The target is a DUF3617 family protein from Paracoccaceae, possibly a single domain of it.

Target sequence: MKRYILATALLASPVFAEVPPWVGIWTADPDWCQYAELIGGHDPAPIRITQTEVSGLENNCSITGVRSNAQKQYWELTLSCSGEGEQYQDTALLMLDGDDTLWRWFGRGDPFKFIRCEG

Starting antibody Fv, numbered sequentially along each chain: VH: QVQLKQSGPGLVQPSQSLSITCTVSGFSLTKFEIHWVRQSPGKGLEWLGVIYADGETDYNTPFTSRLSINKDNSKSQVFFKMNSLQSNDTAIYYCARKRGQFPSGLAYWGQGTLVTVSA VL: DILLTQSPVILSVSPGERVSFSCRASQSVSQYLHWYQQRTNGSPRLLIKYAFMLLDGIPSRFSGSGSGTDFTLSINSVESEDIADYYCQQRFSGISTFGAGTKLELK

A model of the two together, with the target as the first chain:
């Protein structure tokens, strides 16, 4: 009597790479969105956030870590930055308000408000 | 170390042209933009324009017809030229650089060039 | 153009006093407001960027606050070396503008 072994086919569900909602082109003034391809080369310009980099305001940074709360309302990015002639480590604290408003706090003073550029 | 050195003081006759050379050291003009600002007793500090790392320029609106900023990257020199000077153009003229490559305040300043337009 | 109005025109204080400099923008500049010190016969010196960020080498007695239209530079205990003119600058639009300045003097 041969043993029946049920081989369950592992269907790997498609894993969609979720783009974090803080990824995008972010601006203090919508008129600056036209300079999105000139970040670091034009004044003024928006900031760009990808899954791996933050560019604009006054520096260019690699994202080396990401933490968020369970509800995905705010994020702490660990950054490795260059700017103003220096190399340094930093933290970006981000909060989203809806789809199109991003707040970034530098640990003191008022947070910076950004609006998403179209596209 | 970052330094900006300007050509010396000038006496200019009405309707003549002003030329100032800003010679930079400690950085490359291919990576950093140079701003121009003047200071007069009547109007205080006025931003005049910028030459970007790629050689493009922006000028403050009142100056667009008479201001020309050029550079020679290999000589580390920026050339400021303003035409049709009048007595209200008497001022100290500065070249200045941001600390980093991204928008910020002007952290490095030349020594200034006093320009007097005779009456 | 964005007009920056600085007040007062002159601040006269005794050494050790706290002083505050006001800069008001004609429209919001967010936090894109910078403060400069200029001593007699000197070039402008950047003290504070983005309303509150002190540059390296600036004494901690200097501080900045505000966003939008109303900004304040403060010195929490004035020293004789702080005698200078103080200017605010906005870099929110492509055309930057400066305030007319506030003169700090000792009594």
């Amino acid at each position: 009597m041969k043993r029946y072994i049920l081989a369950t086919a592992l269907l790997a569900s498609p894993v969609f790479a979720e783009v974090p909602p803080w990824v995008g082109i972010w601006t203090a003034d919508p008129d600056w969105c036209q300079y999105a391809e000139l970040i670091g080369g034009h004044d003024p310009a928006p900031i760009r956030i990808t899954q791996t980099e933050v560019s604009g305001l006054e520096n260019n940074c690699s994202i080396t870590g990401v933490r968020s709360n369970a509800q995905k309302q705010y994020w702490e990015l660990t950054l490795s930055c260059s700017g103003e002639g220096e190399q340094y480590q930093d933290t970006a604290l981000l909060m989203l308000d809806g789809d199109d408003t991003l707040w970034r706090w530098f640990g003191r003073g008022d947070p910076f408000k950004f609006i998403r550029c179209e596209g | 170390q970052v330094q900006l050195k300007q050509s010396g003081p000038g006496l200019v006759q009405p309707s003549q042209s002003l030329s100032i050379t800003c010679t930079v050291s400690g950085f490359s003009l291919t990576k950093f933009e140079i701003h121009w600002v003047r200071q007069s007793p009547g109007k205080g500090l006025e931003w005049l324009g910028v030459i970007y790392a790629d050689g493009e320029t922006d000028y403050n609106t009142p100056f667009t017809s008479r201001l020309s900023i050029n550079k020679d990257n290999s000589k580390s020199q920026v050339f400021f030229k303003m035409n049709s000077l009048q007595s209200n153009d008497t001022a100290i003229y500065y070249c200045a650089r941001k600390r980093g490559q991204f928008p910020s305040g002007l952290a490095y300043w030349g020594q200034g060039t006093l320009v007097t337009v005779s009456a | 153009d964005i007009l920056l109005t600085q007040s007062p025109v002159i601040l006269s204080v005794s050494p050790g006093e706290r002083v505050s400099f006001s800069c008001r923008a004609s429209q919001s500049v967010s936090q894109y407001l910078h403060w400069y010190q200029q001593r007699t016969n000197g070039s402008p010196r950047l003290l504070i960027k983005y309303a509150f960020m002190l540059l390296d080498g600036i004494p901690s007695r200097f501080s900045g606050s505000g966003s939008g239209t109303d900004f304040t530079l403060s010195i929490n205990s004035v020293e004789s070396e702080d005698i200078a003119d103080y200017y605010c600058q906005q870099r929110f639009s492509g055309i930057s503008t400066f305030g007319a300045g506030t003169k700090l003097e000792l009594k």

All structures and binding effects described here are computed, and none has been measured.

The first candidate combines heavy R99N and light F52E. Its predicted affinity falls far below that of the template, the best design so far. In the template, heavy R99 in CDR-H3 forms a salt bridge with target E86, and light F52 in CDR-L2 lies against target R108, G109 and F112. The mutations remove a positive charge and an aromatic surface together. The candidate cannot be placed reliably on the target, so we cannot tell which loss matters more.

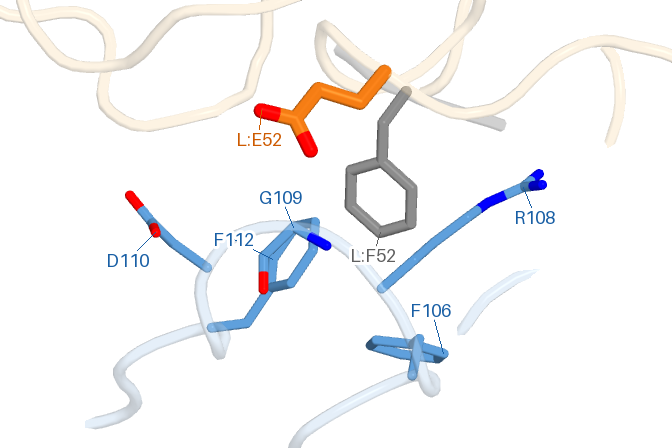
Light F52E near target F106, R108, G109, D110 and F112, with the old side chain gray, the new one orange and the target's residues blue. Only one of the repeated predictions is pictured each time, with dashes for its possible hydrogen bonds; only those that persist from model to model count as bonds in the text.

The mutant with heavy F102H and light F52N is expected to bind much less avidly than the template. Heavy F102 in CDR-H3 rests on target G56, and both phenylalanines give way to polar residues. Lost nonpolar contact is a plausible cause, but there is no trustworthy model of this complex to confirm it.

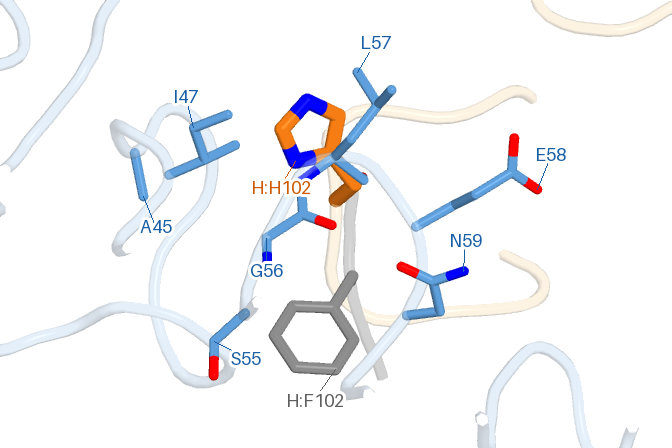
Heavy F102H, laid onto the earlier design's pose, near target S55, G56, L57 and E58.

After heavy E33N and heavy P103S, predicted binding improves. Heavy E33 in CDR-H1 sits close to target D43, acid against acid, whereas the neutral asparagine hydrogen-bonds to the backbone of target G41. In CDR-H3, a proline touching target D43 becomes a serine that hydrogen-bonds to target E58 and E84. The heavy F102 backbone and light Y50 also gain bonds to target E58. Less repulsion and more hydrogen bonding probably both suit this acidic surface, and the pair enters the template.

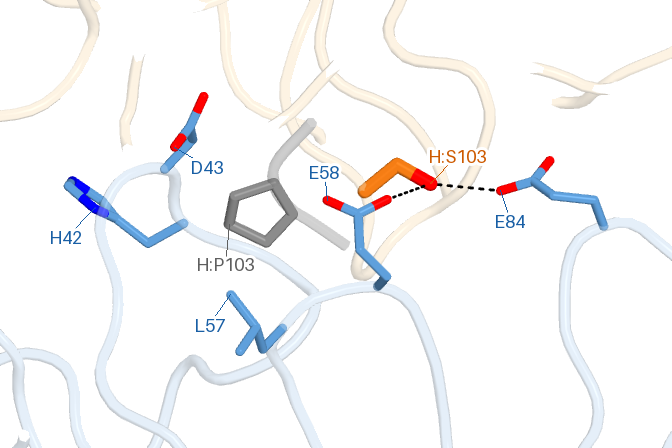
Heavy P103S with target D43, E58 and E84.

For light G94K, the computed affinity rises above the template's. The glycine in CDR-L3 has no stable contact, and the lysine only grazes target P44, while light F92 gains contact with target D29. An added positive charge may suit an acidic target, though these contacts do not clearly explain the gain. The mutation is carried forward.

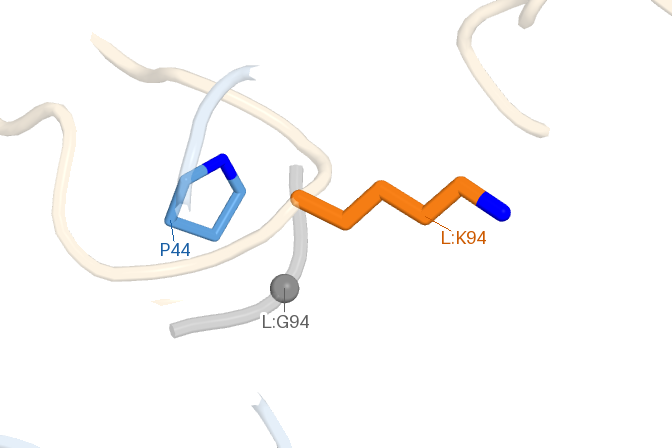
Light G94K near target P44, with the old binder laid onto the new pose.

The light F52E mutant should bind less avidly than the template. The phenylalanine covers target F106, R108 and F112, and its backbone hydrogen-bonds to target R108. Glutamate instead touches target G109 and bonds to the backbone of target D110, which brings it near that residue's negative charge. This single mutation suggests that a new hydrogen bond does not repay lost packing and added repulsion.

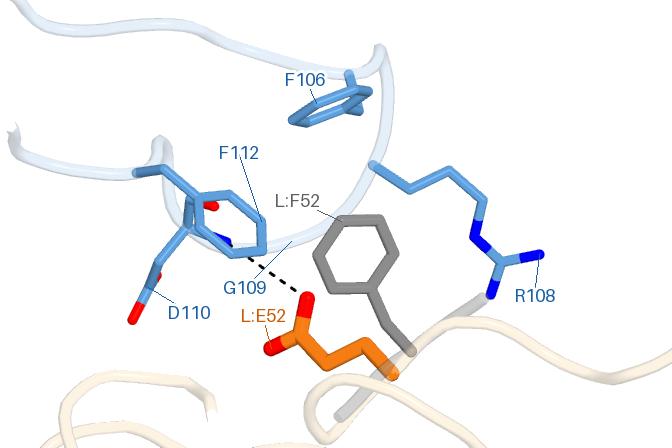
Light F52E with target F106, R108, G109, D110 and F112.

With heavy Y52G, modelled binding deteriorates. The tyrosine in CDR-H2 leans on target H42, and glycine has no side chain to take its place. Heavy Q101 also loses contact with target G40, and heavy S103 its bond to target E58. The ring therefore seems to help seat the neighboring loop as well as supply a contact of its own.

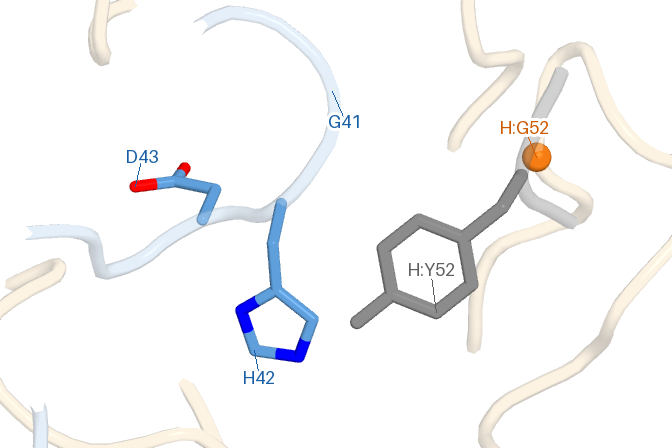
Heavy Y52G beside target G41, H42 and D43.

For heavy F102L with light F92Y, predicted affinity drops below the template's. Leucine keeps most of the contacts of heavy F102, including the backbone bond to target E58, but no longer reaches target S55. The tyrosine in CDR-L3 still lies against target D29 and W32 and adds a hydrogen bond to the aspartate. Heavy S103 loses its bond to target E58. These small shifts offer no clear explanation, and neither mutation can be singled out.

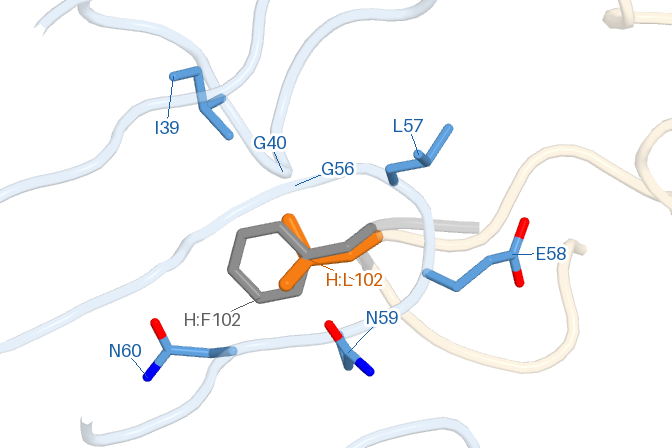
Heavy F102L among target I39, G40, G56, E58, N59 and N60.

The light Q31N mutant is expected to bind about as well as the template. Glutamine in CDR-L1 hydrogen-bonds to the backbone of target D110 and P111 and touches target F112. The shorter amide gives up only the bond to target P111. Meanwhile, heavy Y52 gains a bond to target H42 and light Y32 reaches target F112, which may compensate. The template keeps its glutamine.

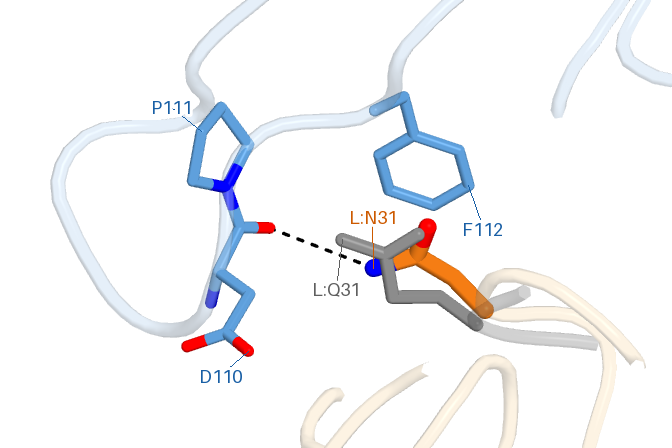
Light Q31N with target D110, P111 and F112.

After light Q31I and light Y32S, predicted binding deteriorates sharply. An isoleucine side chain cannot make the hydrogen bonds of light Q31, and serine is too small to replace light Y32 against target A28, W32 and L57. No reliable binding arrangement emerges, so either loss, or both, could be responsible.

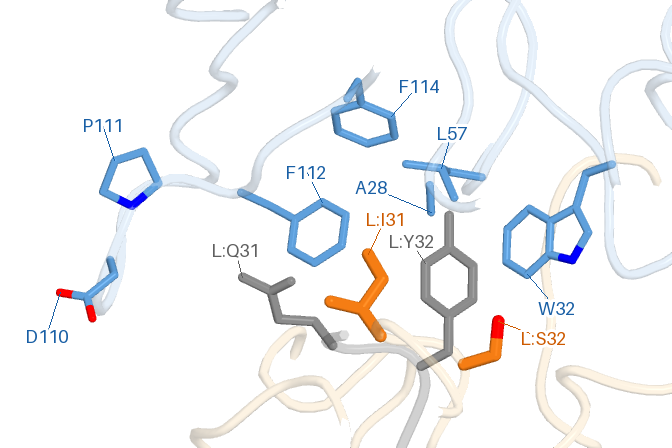
Light Q31I and light Y32S near target A28, W32, L57, D110, P111 and F112.

For heavy N33I with heavy S103N, computed affinity is lower than the template's. Isoleucine lies against target G41 and H42 but gives up the hydrogen bond to the target G41 backbone. The new asparagine touches target P44, whereas the serine bonds to target E58. Heavy F102 and light Y50 also lose contacts with target E58. Trading these polar links for simple packing appears unfavorable, although the two mutations are not tested separately.

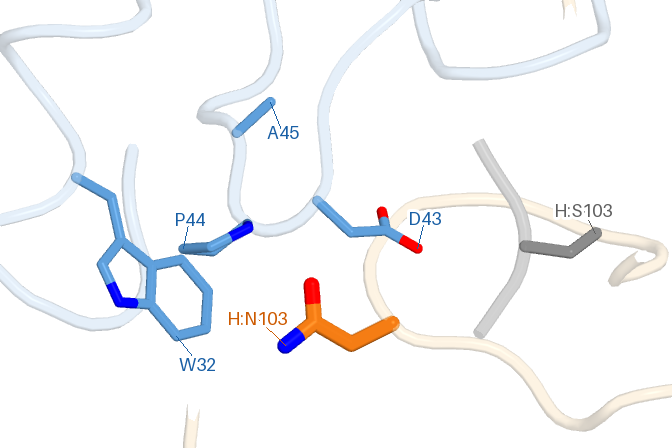
Heavy S103N near target W32, D43, P44 and A45, with the old binder laid onto the new pose.

The mutant with heavy A53V and heavy F102G should bind more avidly than the template. Valine in CDR-H2 reaches target G41, where alanine has no lasting contact. Glycine gives up the broad packing of heavy F102 and its backbone bond to target E58, and bonds backbone to backbone with target G56. Heavy Q101 now also touches and bonds to target G56, and heavy N33 bonds to target D43, while heavy S103 lets go of target E58. Removing the ring may let CDR-H3 settle differently, but the valine could contribute too. Both join the template.

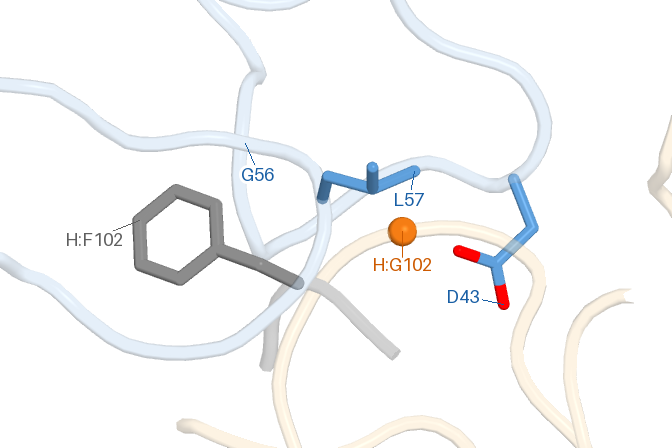
Heavy F102G near target D43, G56 and L57, with the old binder laid onto the new pose.

With light F52P and light R91Q, modelled binding becomes far weaker. Proline still touches target R108 and G109 but misses target F106 and F112. It also lacks a backbone NH, and the bond to target R108 disappears. In CDR-L3, the salt bridge from light R91 to target D43 is lost, and glutamine finds no steady partner. A few new contacts elsewhere apparently cannot offset the combined losses.

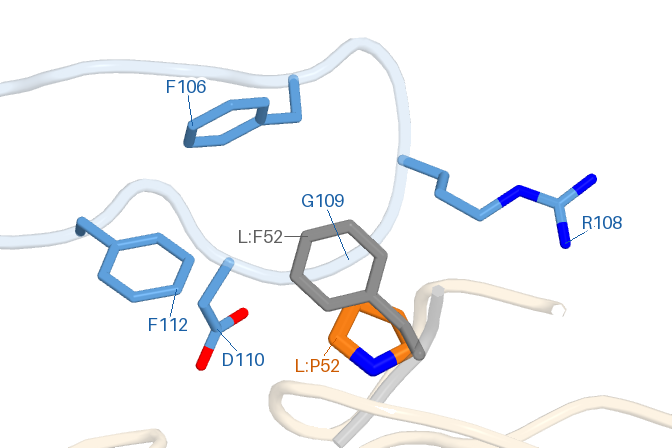
Light F52P with target F106, R108, G109, D110 and F112.

For light S30T with light F52L, predicted affinity stays about level with the template's. Threonine in CDR-L1, like serine, only brushes target A28. Leucine makes faint contact with target R108, G109 and D110, much less than the phenylalanine does. The backbone of light G64 picks up a bond to target R108, while light Q31 loses its bond to target D110. An aromatic ring thus seems dispensable at light 52, at least in this pairing. The template is unchanged.

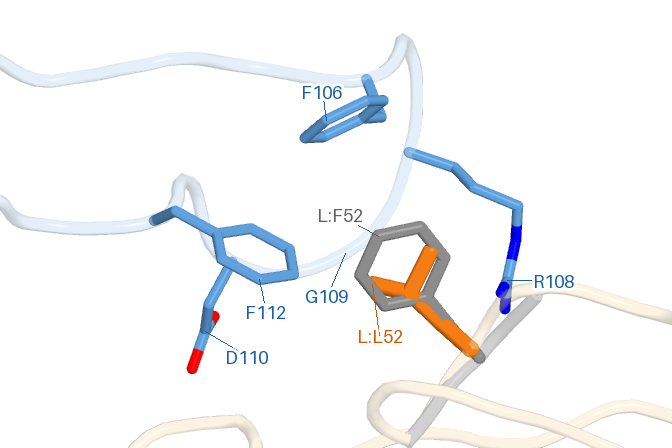
Light F52L with target F106, R108, G109, D110 and F112.

The heavy Y108F mutant should bind much as the template does. Either ring at this CDR-H3 position only skims target E84, so the hydroxyl probably adds little. The tyrosine stays.

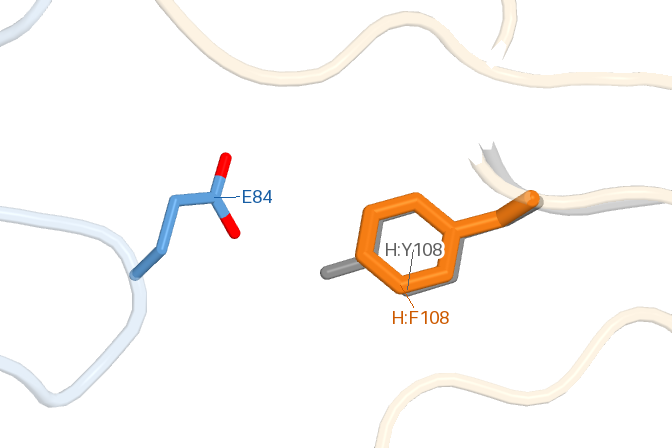
Heavy Y108F beside target E84.

After heavy G102N, predicted binding deteriorates greatly. Asparagine touches target G56 and bonds to the backbone of target G40, but the glycine's backbone bond to target G56 is gone. So are the bonds from heavy Q101 to target G56 and from heavy N33 to target D43, along with the salt bridge between heavy R99 and target E86. Since a larger phenylalanine fits here in earlier templates, size alone is an unlikely cause. More probably, the present loop arrangement depends on glycine.

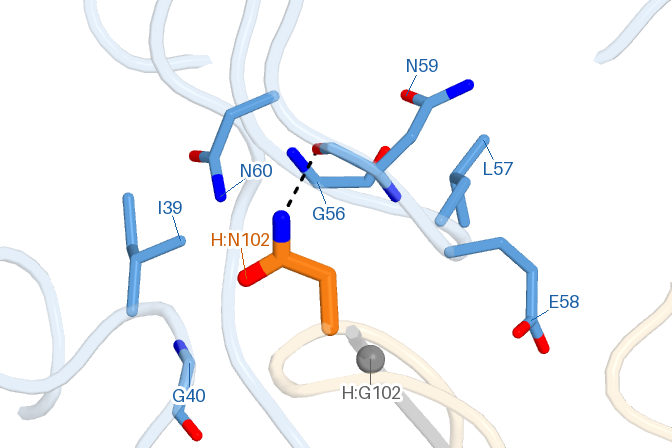
Heavy G102N among target G40, G56, L57 and E58.

The best design overall carries heavy E33N, A53V, F102G and P103S, together with light G94K. It is predicted to bind far better than the starting antibody, and its interface is modelled with confidence.

Final sequence: VH: QVQLKQSGPGLVQPSQSLSITCTVSGFSLTKFNIHWVRQSPGKGLEWLGVIYVDGETDYNTPFTSRLSINKDNSKSQVFFKMNSLQSNDTAIYYCARKRGQGSSGLAYWGQGTLVTVSA VL: DILLTQSPVILSVSPGERVSFSCRASQSVSQYLHWYQQRTNGSPRLLIKYAFMLLDGIPSRFSGSGSGTDFTLSINSVESEDIADYYCQQRFSKISTFGAGTKLELK

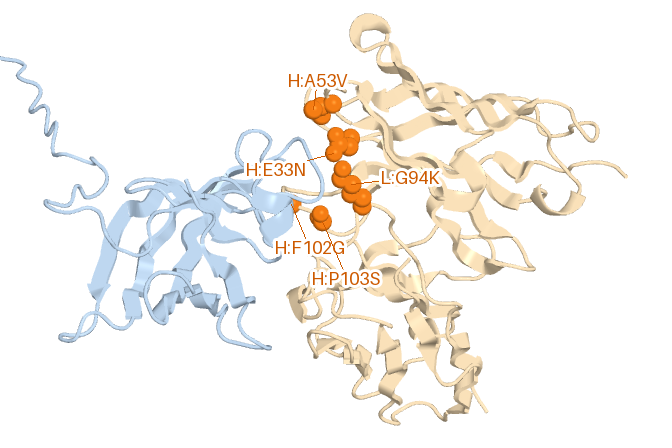
The whole final complex, with the target pale blue, the binder pale orange and the side chains that differ from the start as orange spheres.

The predictions favor a binder that meets this target's acids with positive or neutral polar side chains. Heavy R97 pairs with target E84, heavy R99 with target E86, light K49 with target E58, and both heavy K98 and light R91 with target D43. Asparagine suits heavy 33, and lysine is favored at light 94, where it ends up against target Y35. CDR-H3 does best with glycine at heavy 102, alongside heavy Q101, which bonds to target G56, E58 and N60.

Around these polar contacts, the models favor an aromatic ring at heavy 52 against target H42, and they retain light Y32 and F92 against target W32. Light Y50, F52 and M53 cover target F112, with leucine apparently tolerated at light 52. Either amide serves at light 31, facing the backbone of target D110. The predictions argue against acids near target D43 or D110, against stripping the ring from heavy 52, and against asparagine in place of heavy G102. They also disfavor removing several established contacts at once, particularly salt bridges and light-chain packing together.